# An antibody Fv against a ribonuclease P protein

The starting design is an antibody Fv that sits over the C-terminal end of the ribonuclease P protein component from Oscillospiraceae. The structures are models, and whether a substitution helps, harms or preserves binding is judged by computation rather than measured.

Target: MRNRRTPKGHRYVVFLSIGGFFLKGTIKLNKEFRYAYNRGKKVVTDRIVMHYNKNRTPVTKYGITVSTVIGKAHMRNRIKRLIREAYKDEKKLIKPGYNIIFVARSKCAFSSLKDIKSSMNECLLKAELKESML

Starting design: VH: QVQLKESGPGLVAPSQSLSITCTVSGFPDTDANVHWVRQPPGKGLEWLGVINYSGKTGYNSALMSRLSINRDNSKSQVFLKLNSLQTDDTAIYYCARTENGFSRKFEYWGQGTLVTVSA VL: DIQMTQSPASLSASVGETVTITCRASENIPFLLAWYQHKQGKSPQLLVYNANNLAEGVPSRFSGSGSGTQFSLKINSLQPEDFGSYYCQHNYNLPATFGGGTKLEIK

Predicted starting complex, target first:
Amino acid sequence: MRNRRTPKGHRYVVFLSIGGFFLKGTIKLNKEFRYAYNRGKKVVTDRIVMHYNKNRTPVTKYGITVSTVIGKAHMRNRIKRLIREAYKDEKKLIKPGYNIIFVARSKCAFSSLKDIKSSMNECLLKAELKESML
Amino acid sequence: QVQLKESGPGLVAPSQSLSITCTVSGFPDTDANVHWVRQPPGKGLEWLGVINYSGKTGYNSALMSRLSINRDNSKSQVFLKLNSLQTDDTAIYYCARTENGFSRKFEYWGQGTLVTVSA
Amino acid sequence: DIQMTQSPASLSASVGETVTITCRASENIPFLLAWYQHKQGKSPQLLVYNANNLAEGVPSRFSGSGSGTQFSLKINSLQPEDFGSYYCQHNYNLPATFGGGTKLEIK
């Protein structure tokens, strides 16, 4: 787990699963985070902000940013776990070839998994990144 | 760029079946959904159904017992079939397409083909 | 199935006027609503998607608003080419139903 700052001063944590295939699907480079923030598109909801941009690979990767302003380490880790769990349910329907960054807003600290799934779904639908009705 | 064209029978007798072909050209995108929409004379637009690239379909519940949609990806064609025609199936029939399988907006439309159901 | 109730069914206005057409969904469809223009003898044309985004090439005098179950299309400073029929459509789930339409006629 690594703590990093966005260009706007937010800290974020990149979680990497040790042991192979689960390293797929996460953004690994700070420059990719910075590019998404500076040149990517975004969707704002009450619980999360989603930044996204095309990448040059056939797979979609994601990252999570939780600012230290939101709370202590245990709270930030809980928020990251909820966002990862929500993404797990969506990932098979997500358009390939994108870098996606979910930025937690303060309301996440008091949100259920259901609430975060709802905000993530809104982001994905507004960005046209979720497979349509079929 | 992307073009859609409906080809249909024009005049069909009641109780027979209607078949319309939508030919899609001018794009390499394989993920797009094709929708069918009709407009009866003096009435509004009515959504009929959709087919995705893999052949999965969804239908208007009022018509689903008579309606089928199929496709032939090698010819870039989508087919609408409506059985047991009645005179109130007279309409202009359109095919419409999204930009890709992740878009929900009907950006591309055919010119429409009139089908008249009359004895 | 989600029903879309559109009003008014017909509307008369003069060039230069501003008009508003409304659309109500029978169930929550968050922002997943589109507006189409349909002129007689032509194909329908996308105007607005996701409630408030203008489609490519659509004049800025068109605007969409609303969320949930209540939506509006506003046309500022009507032009002669704006007369015709307008339809809302949800695309939240299937069936992707249309509203009943609004015929906009020159006064």

Binder residues carry H: or L: for the heavy or light chain, and target residues have no prefix. Numbering is sequential along each chain.

The Fv meets a target helix and the tail that follows it. L:Phe31 lies against Glu122, Leu125 and Lys126 on the helix. In CDR-H3, H:Phe102 nestles among Ile94, Lys95, Leu129, Lys130 and Glu131, while H:Lys105 forms a salt bridge with Glu128. H:Asn33 and the backbone of H:Gly101 hydrogen-bond to Ser132, and CDR-H2 and CDR-L3 surround the final residues, Met133 and Leu134.

Each design is built on, and compared with, the best so far, called the parent sequence.

## The helix and the tail

Is the L:F31H variant predicted to be a stronger or weaker binder than the parent sequence? Weaker. Phenylalanine spans Glu122, Leu125 and Lys126, whereas histidine reaches only Lys126, and the pose shifts. A smaller, more polar ring is probably a poorer cover for leucine and the aliphatic stems of its charged neighbors.

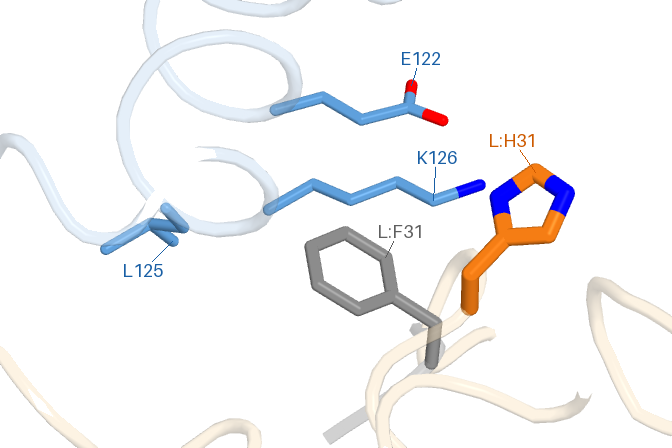
L:F31H beside Glu122, Leu125 and Lys126, with the old side chain gray, the new one orange and target residues blue. Throughout, dashed lines are the polar contacts of just the one model drawn; only those that persist from model to model count as bonds in the text.

Is the H:R104F variant a weaker or stronger partner for the target? Far weaker, the prediction suggests. H:Arg104, in CDR-H3, rests against Ser132, but with phenylalanine the Fv cannot be placed reliably. A rigid ring may fit badly where a flexible, charged chain lay, though no dependable contacts are available to confirm this.

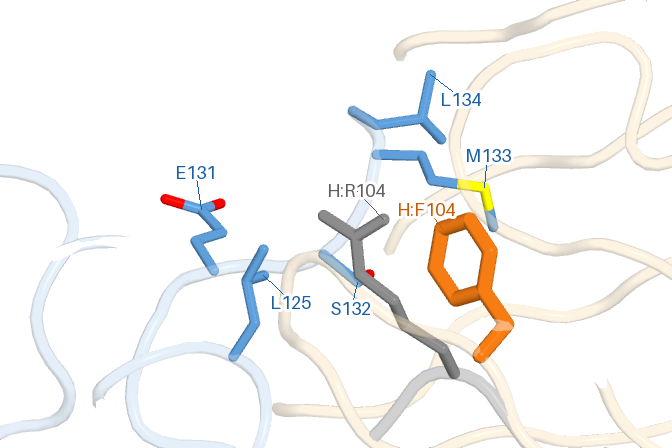
H:R104F laid onto the parent's pose, near Leu125 and Glu131 through Leu134.

Does H:N33R compromise predicted binding? It doesn't; it strengthens it. In CDR-H1, asparagine's hydrogen bond to Ser132 gives way to arginine's salt bridge with Glu131 and hydrogen bond to the Leu134 backbone. H:Asn52 also bonds to that backbone, while L:Asn91 loosens from Met133. Arginine's reach and charge seem well suited to this acidic stretch, and the design becomes the parent sequence.

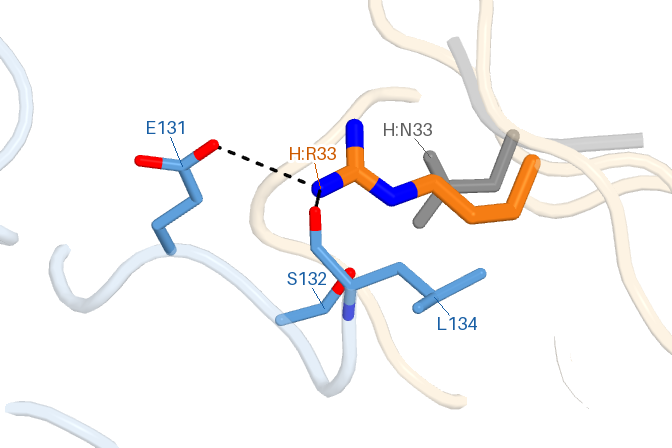
H:N33R with Glu131, Ser132 and Leu134.

Does L:N91T weaken binding in the model? Yes, it does. This CDR-L3 asparagine only grazes Met133, while threonine presses against Leu134. The pose shifts, gathering other side chains around Leu134 but breaking the H:Lys105 salt bridge to Glu128 and the H:Asn52 hydrogen bond. The extra packing apparently fails to repay those losses.

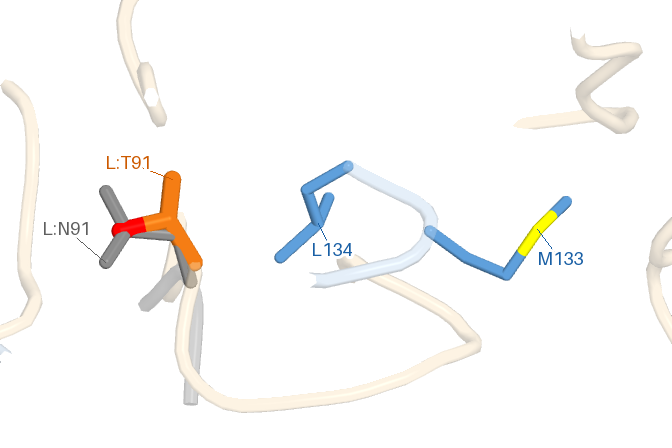
L:N91T with Met133 and Leu134.

## The rim and the center

Is H:T57R + H:N100K expected to bind more strongly or more weakly than the parent sequence? Much more weakly. H:Thr57 in CDR-H2 just brushes Leu134, and H:Asn100 in CDR-H3 brushes Lys95. With both replaced, no trustworthy placement emerges. A lysine near Lys95 could be repelled, but neither substitution can be blamed individually.

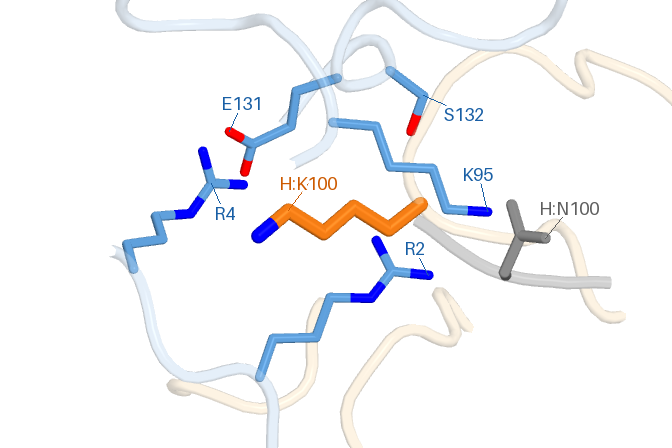
H:N100K laid onto the parent's pose, near Arg2, Arg4, Lys95, Glu131 and Ser132.

Does H:D31E + L:L94F make a weaker or stronger partner? A much weaker one, by prediction. H:Asp31 has a faint contact with Arg2 that glutamate does not maintain. L:Leu94 fits against Met133 and Leu134, whereas phenylalanine only skims Met133. The pose moves, losing the Glu128 salt bridge and the hydrogen bonds to the Leu134 backbone. The ring may be too bulky here, though its effect is not isolated.

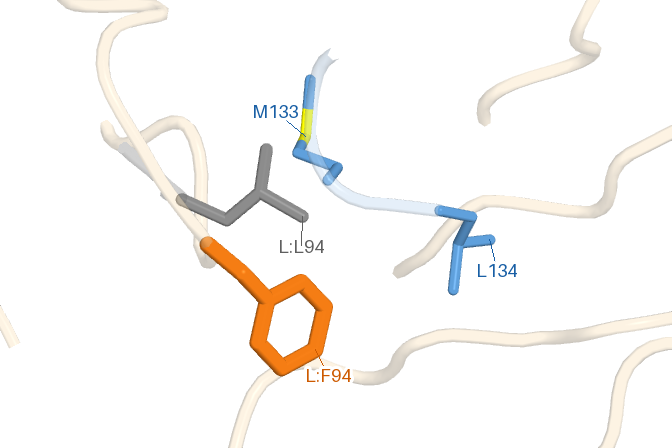
L:L94F with Met133 and Leu134.

Is modelled binding compromised by H:D31E + H:N100S? Yes, severely. Glutamate again has no consistent partner, and serine trades a slight contact with Lys95 for one with Leu134. H:Arg104 gains a hydrogen bond to the Lys130 backbone in the shifted pose, but the Glu128 salt bridge and the H:Asn52 hydrogen bond disappear. H:D31E is shared with the previous design, which makes it a suspect without proving it responsible.

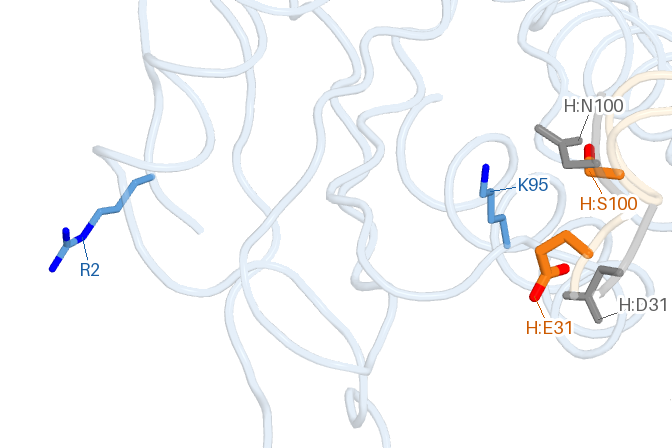
H:D31E + H:N100S with Arg2 and Lys95.

Does H:R33T + H:F102D weaken predicted binding? Yes, greatly, and the model finds no convincing arrangement of the complex. Threonine cannot reproduce arginine's salt bridge to Glu131. Aspartate removes the ring that lay among Lys95, Leu129, Lys130 and Glu131, and brings negative charge near that glutamate. Either substitution could be costly.

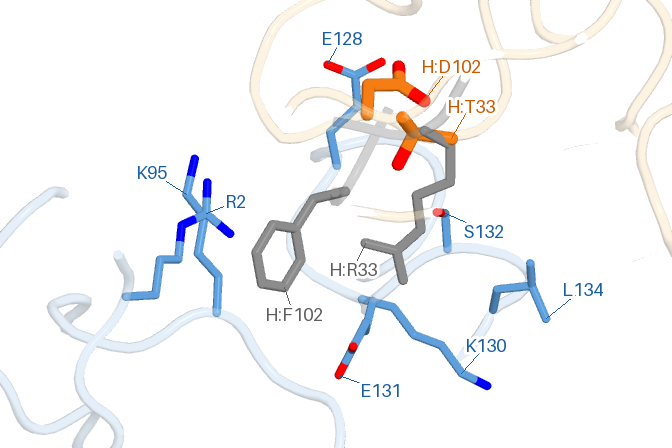
H:R33T + H:F102D laid onto the parent's pose, near Lys95, Glu128, Lys130, Glu131, Ser132 and Leu134.

## The CDR1 loops and their neighbors

Is the H:R33L variant a stronger or weaker binder in the model? Far weaker. Leucine makes a nonpolar contact with Leu134 but gives up arginine's salt bridge to Glu131 and hydrogen bond to the Leu134 backbone. H:Asn52 loses its bond too. Together with the asparagine comparison, this suggests that the position calls for a long, positive side chain.

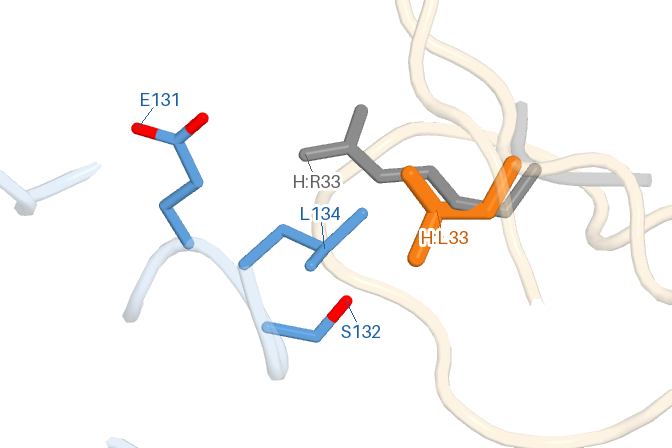
H:R33L with Glu131, Ser132 and Leu134.

Is the H:D29E variant predicted to be a weaker or stronger partner? Apparently neither, and the parent sequence stays. Neither acid engages the target consistently from this CDR-H1 position. H:Arg33 loses its hydrogen bond to the Leu134 backbone at no evident cost, so its salt bridge may be what matters more.

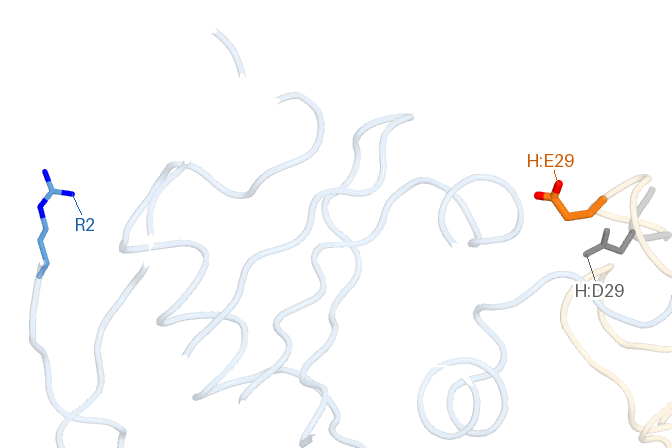
H:D29E with Arg2.

Would H:D29Y + L:F31R be expected to compromise binding? Yes, badly, and the Fv's position becomes uncertain. H:Asp29 has no regular contact to lose, whereas L:Phe31 covers Glu122, Leu125 and Lys126. Arginine might suit Leu125 poorly and repel Lys126, but the tyrosine could also contribute.

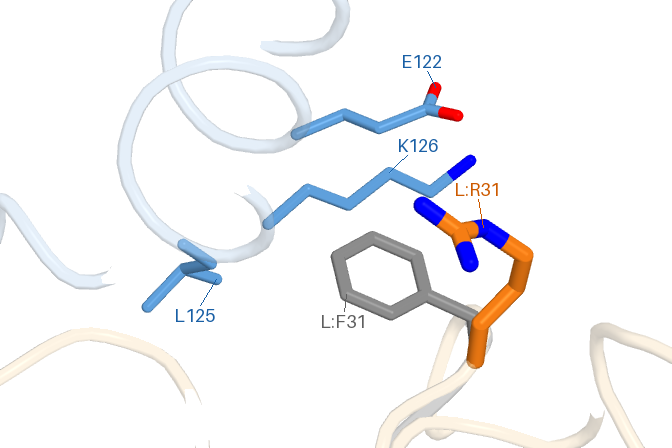
L:F31R laid onto the parent's pose, near Glu122, Leu125 and Lys126.

Does L:F31Y + L:Y92H weaken computed binding? Yes, by a wide margin. Tyrosine keeps Glu122 and Lys126 but loses Leu125, which L:Leu32 picks up as the pose shifts. In CDR-L3, histidine drops L:Tyr92's slight contact with Met133, and elsewhere H:Asn52 and H:Lys56 let go of Leu134. As with L:F31H, a more polar ring parts from Leu125, although here the effects of the two substitutions cannot be separated.

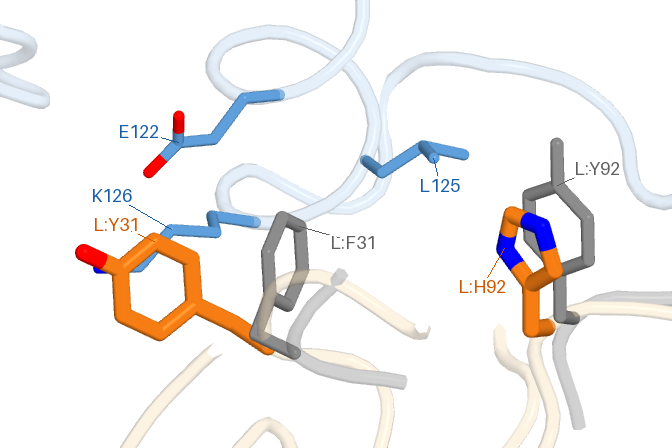
L:F31Y + L:Y92H with Glu122, Leu125 and Lys126.

## Around Glu128 and Met133

Is H:K105R + L:P30L predicted to bind more strongly or more weakly than the parent sequence? More strongly. Arginine preserves lysine's salt bridge to Glu128, and leucine lightly reaches Asn121 and Leu125, where proline had no lasting contact. The pose shifts: H:Arg33 settles against Met133 and Leu134 and bonds to the Met133 backbone, while it and H:Asn52 lose their bonds to the Leu134 backbone. Arginine's broader charged group or leucine's nonpolar reach could explain the gain. Both pass into the new parent sequence.

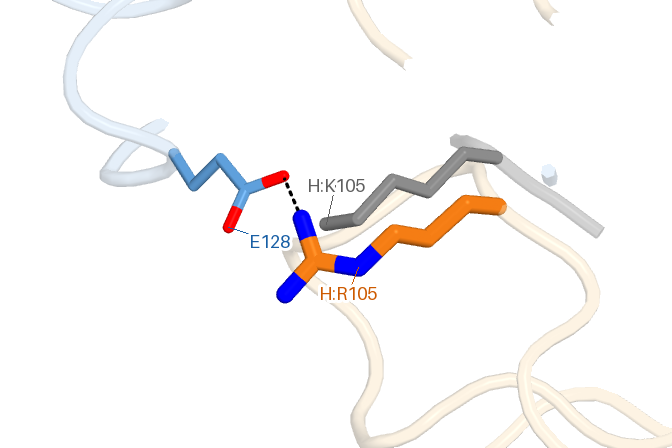
H:K105R with Glu128.

Is H:K56M + H:S103T a weaker or stronger partner for the target? Stronger, it appears from the prediction. Methionine in CDR-H2 lies against Met133, as lysine now does in the parent sequence. Threonine in CDR-H3 keeps serine's glancing contacts with Glu128 and Leu134, and H:Arg33 loses its bond to the Met133 backbone. The contacts do not explain the gain, though an uncharged chain may be a better neighbor for Met133. Both substitutions are kept.

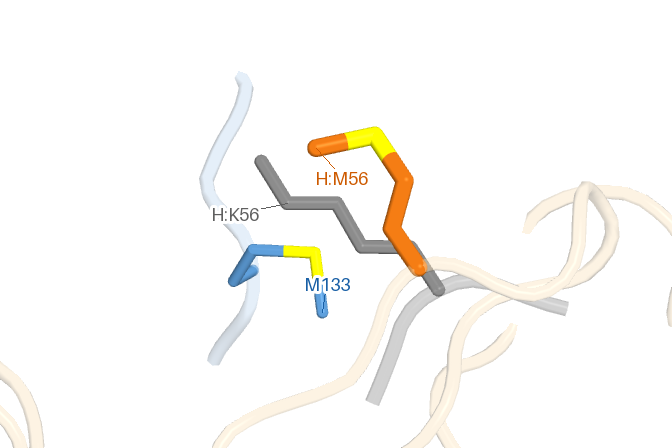
H:K56M with Met133.

## What the target asks of a binder

The best design overall carries H:N33R + H:K56M + H:S103T + H:K105R + L:P30L. It is predicted to bind far better than the starting design, and its interface is modelled with confidence.

Final design: VH: QVQLKESGPGLVAPSQSLSITCTVSGFPDTDARVHWVRQPPGKGLEWLGVINYSGMTGYNSALMSRLSINRDNSKSQVFLKLNSLQTDDTAIYYCARTENGFTRRFEYWGQGTLVTVSA VL: DIQMTQSPASLSASVGETVTITCRASENILFLLAWYQHKQGKSPQLLVYNANNLAEGVPSRFSGSGSGTQFSLKINSLQPEDFGSYYCQHNYNLPATFGGGTKLEIK

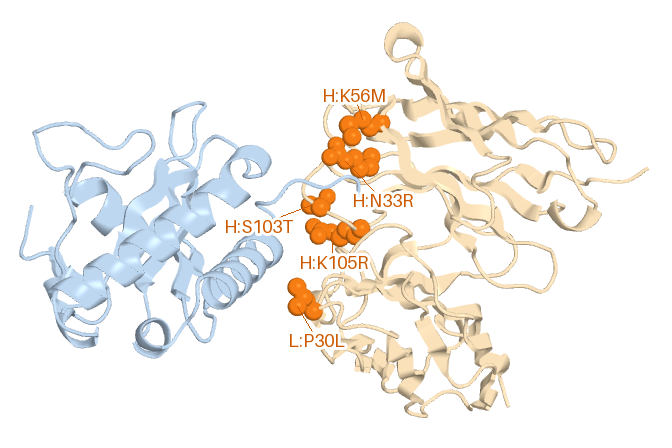
The whole final complex, with the target pale blue, the binder pale orange and side chains that differ from the start shown as orange spheres.

The predictions favor long, positive side chains facing the tail's glutamates: H:Arg33 for Glu131, the best-supported choice, and arginine or lysine at H:105 for Glu128. They also favor keeping H:Arg104 beside the tail, while the H:Gly101 backbone holds Ser132.

Around these polar anchors, the favored design supplies nonpolar surfaces. L:Phe31 covers Leu125 and Lys126, H:Phe102 lies between Lys95 and Leu129 through Glu131, H:Met56 meets Met133, and L:Leu94 meets Leu134. Of these, only L:Phe31 is supported by a single substitution.

The predictions argue against leucine at H:33, phenylalanine at H:104, threonine at L:91, and more polar replacements for L:Phe31. Above all, they discourage giving up either salt bridge for extra packing on Leu134.